# Shaping a minibinder for a secreted bacterial protein

The target is a secreted protein from bacteria, or possibly one domain of it. The site is mostly helical, with hydrophobic side chains bordered by lysines and arginines.

Target sequence: MADTLKEILLDSSRRPAVVSDFEGLVDAEVSDKGGVSGAVVKTGFAAVKKIKPGIIPAAVDTLLDDFTGALEPFYGDYKAKGGNDFGAYLVGRSDEASDALLSVTDSRAEKSSRDSIKKVYSKLRPNGKKNVEEALPRLGQLIDKHAASV

The starting design is a 91-residue minibinder that meets the site mainly through its second and third helices.

Starting sequence: GEKKFELRLFLRYFPKFIEKILKKKGFDPEMLNGDVDDAADQIENYLNVGLKVVDGDDDDDDEDKEIAKALLAALALFLFAREEEEEEEEQ

Structure prediction before any mutation:
Amino acid sequence: MADTLKEILLDSSRRPAVVSDFEGLVDAEVSDKGGVSGAVVKTGFAAVKKIKPGIIPAAVDTLLDDFTGALEPFYGDYKAKGGNDFGAYLVGRSDEASDALLSVTDSRAEKSSRDSIKKVYSKLRPNGKKNVEEALPRLGQLIDKHAASV
Amino acid sequence: GEKKFELRLFLRYFPKFIEKILKKKGFDPEMLNGDVDDAADQIENYLNVGLKVVDGDDDDDDEDKEIAKALLAALALFLFAREEEEEEEEQ
Repeated sequence: MADTLKEILLDSSRRPAVVSDFEGLVDAEVSDKGGVSGAVVKTGFAAVKKIKPGIIPAAVDTLLDDFTGALEPFYGDYKAKGGNDFGAYLVGRSDEASDALLSVTDSRAEKSSRDSIKKVYSKLRPNGKKNVEEALPRLGQLIDKHAASV
Repeated sequence: GEKKFELRLFLRYFPKFIEKILKKKGFDPEMLNGDVDDAADQIENYLNVGLKVVDGDDDDDDEDKEIAKALLAALALFLFAREEEEEEEEQ
């Protein structure tokens, strides 16, 4: 019986499927963007994927361990309370959960040797937090899916 | 079939979009034509200019700011990925 997100998400035999599912989550969140700004986001996202094929699953794979660690306390509390919908649990703590997930990317941006990347990240962080909060239902659903197959 | 999309195509359209916003805000669009030696430096110039668009305290069209932020995010991700590759090559 899997008690931790590490066991659920980081098993070496299931990791490719987990990475693929999280790539699908990113695609779904981008696809939901509306309006003219959403069309620009979709176009930029498509351009990045074509310029550097595999960049999204590679980024997911690189960050998966750290994201899993950031969410572990949330999953532990959720399981201790007998929850059955991790997405709803995360949404109820969306401010905390989004900041925990962004702490991983905060550290990555701080390491960059390019000051311009740090400045852009700092400027875009509030938008990123909003996007992470909006993704919490899909994130929790994905985690529950993988938990059920363990 | 789907054509391979290159960084050059993205860089061809980004300056046109930001130039339009720079003119709307009263900035000199020649800011986009910084004196740079290669593609990575030109991308960084675009990021710095785009930041001026996003950092404004003006009563701007919020949609224009959101579009600029989306473009900046795409460019920053690409530049960050190149930075990781450069570190690997140095090893």

Every structure and binding outcome here is a computer prediction, not a laboratory measurement. Each round applies its swaps to the best design so far and is judged against it. Swaps always refer to binder residues.

## The third helix

Round 1. The binder's Lys69 lies against the target's Leu124 and hydrogen-bonds to Asn127, while its Ala74 grazes the target's Gly44 and Val48. True or false: K69E + A74I makes it a weaker predicted binder?

Result: True, predicted binding weakens, and the model finds no reliable pose. Glutamate reverses the charge and offers less hydrocarbon to lay against Leu124, which may matter, but this round cannot separate the two swaps.

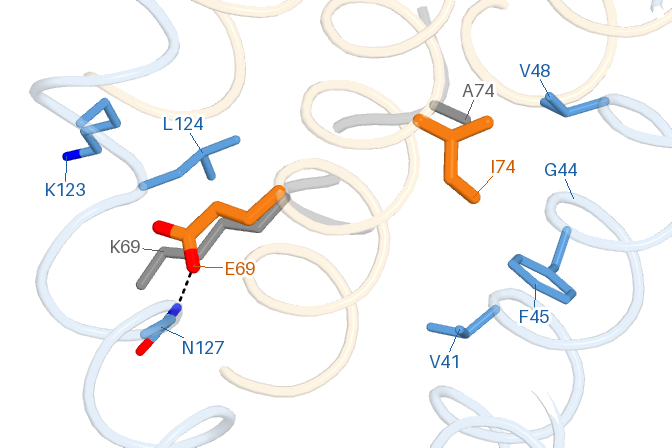
K69E + A74I near the target's Gly44, Val48, Leu124 and Asn127, with old side chains in gray, new ones in orange and target residues in blue. Throughout, dashed lines are the polar contacts of just the one model drawn; only those that persist from model to model count as bonds in the text.

Round 2. The binder's Leu79 and Phe80 both contact the target's Ile117, and Leu79 also reaches Arg114. Is L79M + F80E harmful or helpful to the predicted complex?

Result: Neither; it is roughly neutral. Met79 keeps both partners, plausibly because methionine is a flexible stand-in for leucine, while Glu80 only brushes Ile117. The binder's Leu72 gains packing on the target's Val120, perhaps offsetting some lost by its Glu44, Leu47 and Asp55. The starting design stays.

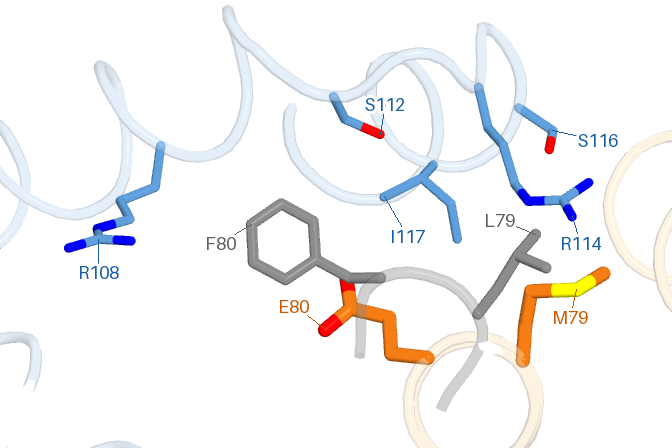
L79M + F80E beside the target's Arg114 and Ile117.

## The first two helices and their neighbors

Round 3. The binder's Phe5 grazes the target's Ile51, its Leu47 rests on Ser116 and Val120, and its Leu79 on Arg114 and Ile117. With F5W + L47W + L79F, is it predicted to hold the target any differently?

Result: Yes, it is predicted to lose hold, and its placement becomes uncertain. Rigid aromatic rings may crowd the spaces the two leucines fill.

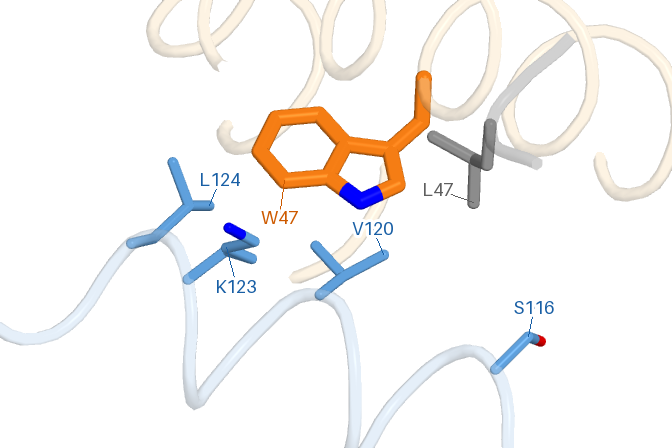
L47W beside the target's Ser116 and Val120.

Round 4. The binder's Glu2 forms a salt bridge with the target's Lys50, and its Ala70 sits on the target's Val40. True or false: E2W + A70M weakens predicted binding?

Result: True, it is predicted to be weaker, with no dependable pose. Tryptophan cannot form the salt bridge, and methionine may be too long where alanine already reaches the target.

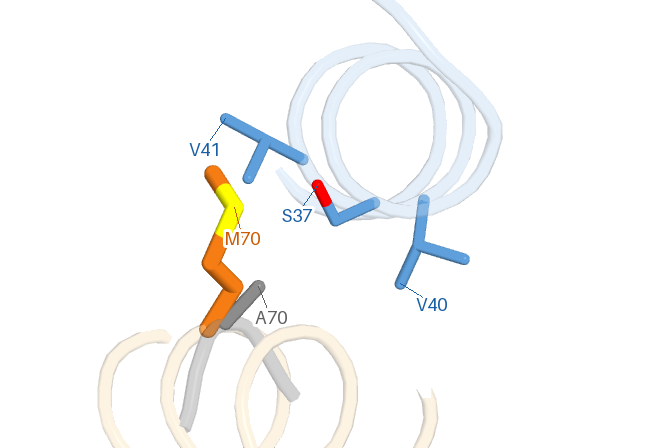
A70M near the target's Ser37, Val40 and Val41, with the variant laid onto the earlier pose.

Round 5. The binder's Glu44 pairs with the target's Arg114 and hydrogen-bonds to Ser116. Its Leu51 covers Lys119, Val120 and Lys123, and its Phe5 grazes Ile51. Does F5L + E44Q + L51N harm or help the predicted complex?

Result: It harms it, and no convincing arrangement emerges. Glutamine lacks the charge for a salt bridge, and polar asparagine is a poor match for valine and the hydrocarbon stems of lysines. Either could contribute.

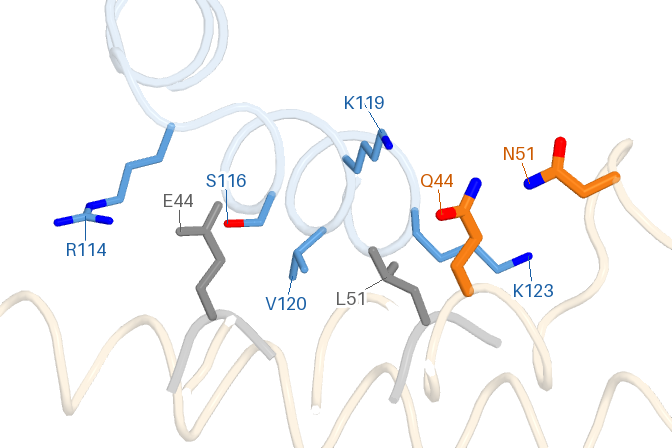
L51N + E44Q near the target's Arg114, Val120 and Lys123, overlaid on the earlier pose.

Round 6. The binder's Asn48 just reaches the target's Ser116, and its Leu79 contacts Arg114 and Ile117. If we swap in N48F + L79P, does the predicted hold change?

Result: Yes, the predicted hold loosens, and the model cannot settle on a pose. Proline lacks the backbone hydrogen a helix needs and may distort the third helix, though the added phenylalanine could also interfere.

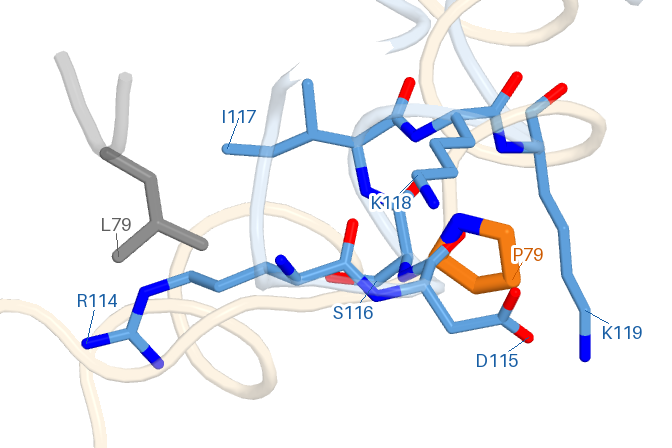
L79P near the target's Arg114 and Ile117, overlaid on the earlier pose.

Round 7. The binder's Leu7 has no steady target contact, its Leu47 lies on the target's Ser116 and Val120, and its Glu83 hydrogen-bonds to Ser112 and Ser113. True or false: L7Q + L47H + E83M lowers predicted affinity?

Result: True, predicted affinity falls, and the pose is unreliable. A plausible reading is that histidine puts a polar ring against valine, while methionine gives up the hydrogen bonds to the serines.

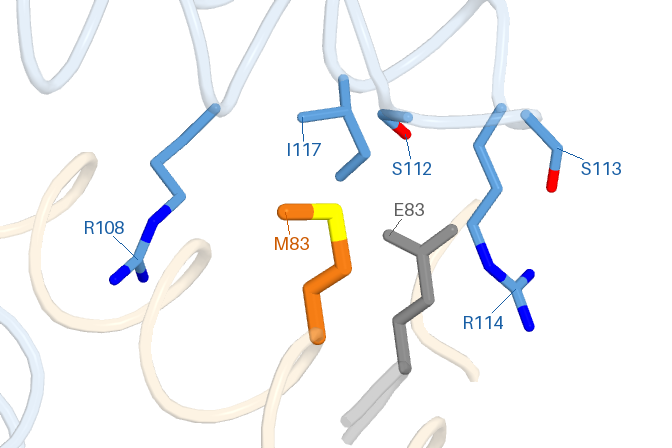
E83M beside the target's Ser112, Ser113 and Arg114.

## Along the third helix and its flanks

Round 8. The binder's Glu66 hydrogen-bonds to the target's Asn127, and its Phe80 leans on Ile117. Is E66L + F80L harmful or helpful to the modelled complex?

Result: Harmful, with no trustworthy pose. Since round 2 tolerates losing Phe80, suspicion falls more on the missing hydrogen bond from the binder's position 66, although nothing isolates it.

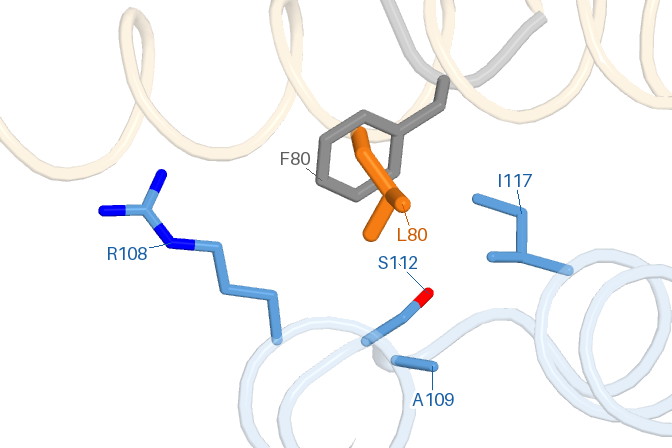
F80L near the target's Arg108 and Ile117.

Round 9. The binder's Glu6 skims the target's Ile51, its Ala76 touches Val120, and its Glu83 bonds to Ser112 and Ser113. Is the E6T + A76M + E83D variant expected to hold on any differently?

Result: Not really; the predicted hold is about the same, though the pose shifts. Thr6 meets the target's Lys52, and Met76 spreads over Ile117, Val120 and Tyr121. Asp83 finds no steady partner, and the binder's Leu79 leaves Arg114. Gains and losses seem to cancel, and the starting design remains the best design so far.

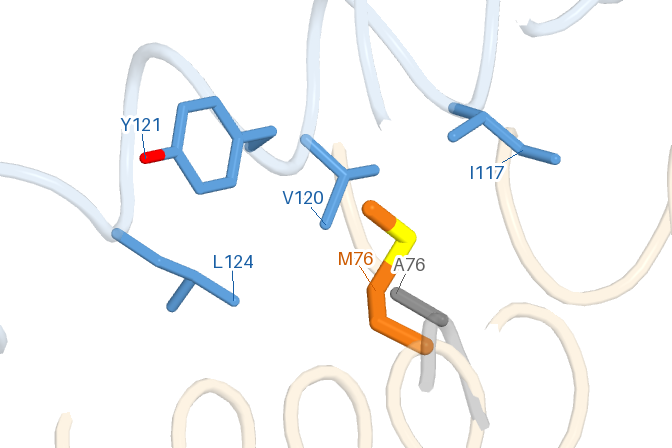
A76M near the target's Ile117, Val120 and Tyr121, with the old binder laid onto the new pose.

Round 10. The binder's Ala40 lightly touches the target's Arg114, and its Glu85 forms a salt bridge with Lys52. True or false: A40H + E85D weakens the predicted binding?

Result: True, it is predicted to weaken, leaving the pose in doubt. Aspartate keeps the charge but may fall short of Lys52, or histidine may crowd Arg114.

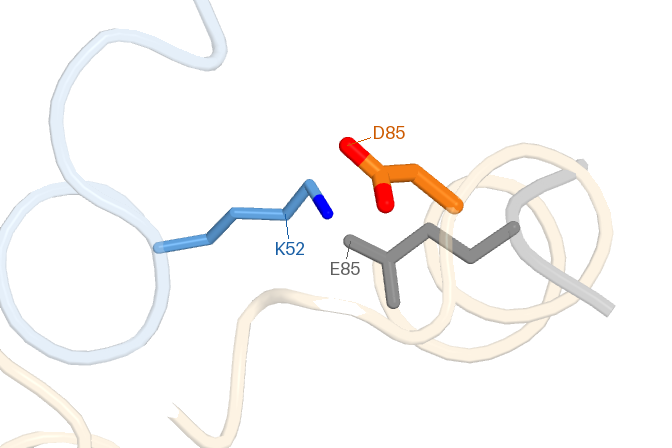
E85D near the target's Lys52, overlaid on the earlier pose.

Round 11. The binder's Leu71 rests on the target's Val40. Its Ala74 grazes Gly44 and Val48, and its Ala81 grazes Lys52 and Ile55. Does L71I + A74I + A81I harm or help the predicted complex?

Result: It helps, and this becomes the best design so far. Ile74 settles onto the target's Gly44, while Ile71 and Ile81 make only light contact and the binder's Asp55 stops packing against Lys123. Glycine has no side chain, so it probably leaves a hollow that isoleucine fills better than alanine. No single swap can claim the gain, but seeing A74I succeed here points to K69E as the likelier problem in round 1.

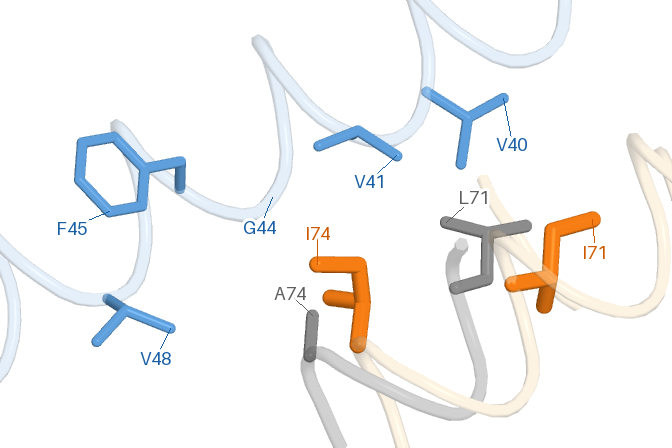
A74I + L71I facing the target's Val40, Gly44 and Val48.

Round 12. In this new design, the binder's Phe10 lies on the target's Gly44 and Ala47, while its Phe17 has no lasting target contact. If we swap in F10L + F17I, does the predicted hold differ?

Result: Yes, it is predicted to hold on better, and both swaps carry forward. Neither new side chain steadily touches the target. At the target's Lys123, a hydrogen bond from the backbone of the binder's Gly56 appears as the salt bridge from its Asp55 disappears. These contacts do not explain the gain; altered packing within the binder is one possibility.

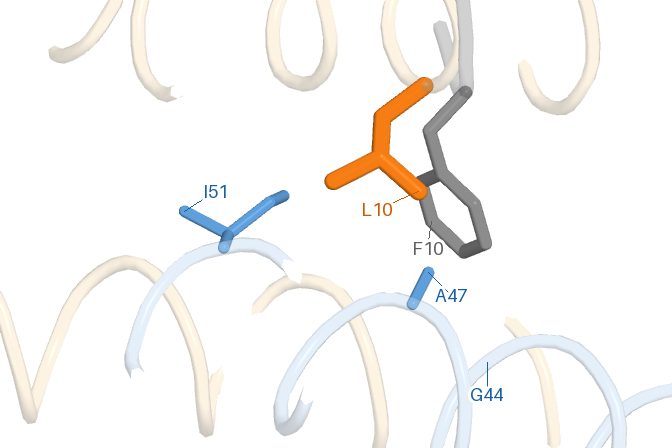
F10L near the target's Gly44, Ala47 and Ile51.

## Around the target's Arg114

Round 13. The binder's Asp41 and Glu44 both form salt bridges with the target's Arg114, and Glu44 also bonds to Ser116. Its Ile67 contacts Val36 and Ser37. True or false: D41Y + E44W + I67V makes a weaker predicted binder?

Result: True, it is predicted to be far weaker, with no credible pose. Replacing two acids with bulky neutral rings removes both salt bridges, which is the likely cause, though the smaller valine may also cost packing.

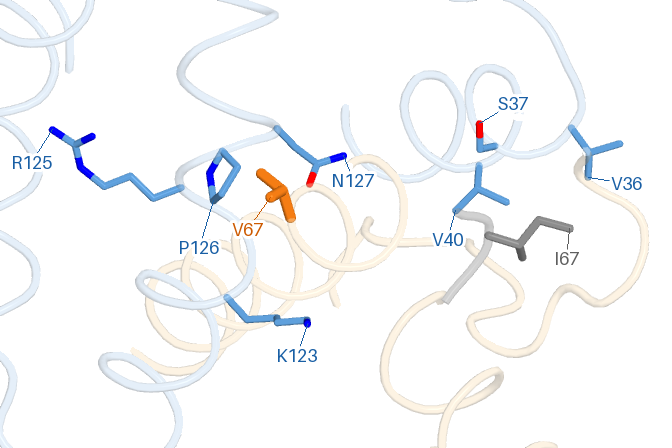
I67V near the target's Val36, Ser37 and Val40, overlaid on the earlier pose.

Round 14. The binder's Glu44 engages the target's Arg114 and Ser116, its Leu47 rests on Ser116 and Val120, and its Ile81 now lies on Ile55. Is E44K + L47F + I81F harmful or helpful to the predicted complex?

Result: Very harmful, and the model cannot place the binder with confidence. Lysine would be expected to repel Arg114, and the two rings may fit poorly.

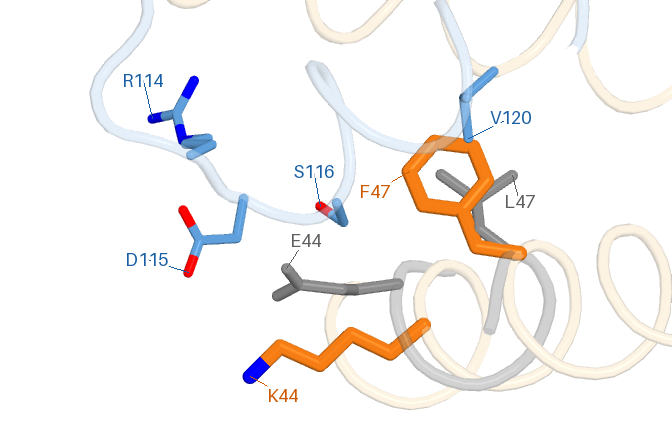
E44K + L47F near the target's Arg114, Ser116 and Val120.

Round 15. The binder's Glu44 pairs with the target's Arg114 and contacts Ser116, while its Glu83 hydrogen-bonds to Ser112 and Ser113. With E44D + E83D, is the binder expected to hold on any differently?

Result: Yes, it is predicted to hold on far better, and both swaps are kept. Asp44 preserves the salt bridge and hydrogen bond, and Asp83 trades the serines for its own salt bridge with Arg114. In the binder's other contacts, Lys3 gains a hydrogen bond to the backbone of the target's Ile51, and Glu6 packs against Ala47 and Lys50. The shorter acids may hold the arginine more snugly. Yet E83D finds no partner in round 9, so its value appears to depend on the surrounding design.

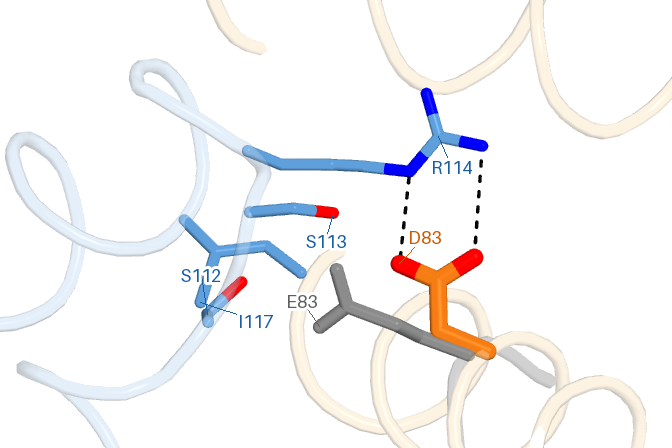
E83D beside the target's Ser112, Ser113 and Arg114.

## The whole interface

The best design overall comes from round 15 and carries F10L + F17I + E44D + L71I + A74I + A81I + E83D. Its interface is confidently modelled, and it is predicted to bind far better than the start.

Final sequence: GEKKFELRLLLRYFPKIIEKILKKKGFDPEMLNGDVDDAADQIDNYLNVGLKVVDGDDDDDDEDKEIAKAILAILALFLFIRDEEEEEEEQ

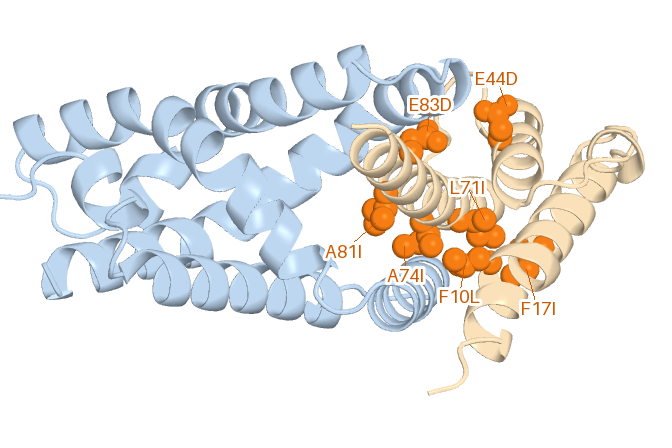
The final complex, with the target in pale blue, the binder in pale orange and side chains that differ from the start as orange spheres.

What does this target want from a binder? The predictions favor acids beside its basic residues, above all aspartates at binder positions 44 and 83 around Arg114. The binder's Asp58, Glu84 and Glu85 add salt bridges to the target's Lys123, Arg108 and Lys52, respectively.

Between these charges, the predictions favor hydrophobic side chains of fitting size. The binder's Ile74 covers the target's Val41, Gly44 and Phe45, its Phe78 meets Val48 and Ile51, and its Ile81 meets Lys52 and Ile55. On the other side, its Leu47 and Leu51 lie on Val120, Leu79 on Ile117 and Lys69 on Leu124, while its small Ala70 sits close against Val40.

The predictions disfavor a neutral or positive residue at binder position 44, rings at 47, phenylalanine or proline at 79, and glutamate at 69. Each of these appears only alongside other swaps, so the warnings are inferences, firmest at positions 44 and 47, where the pattern repeats.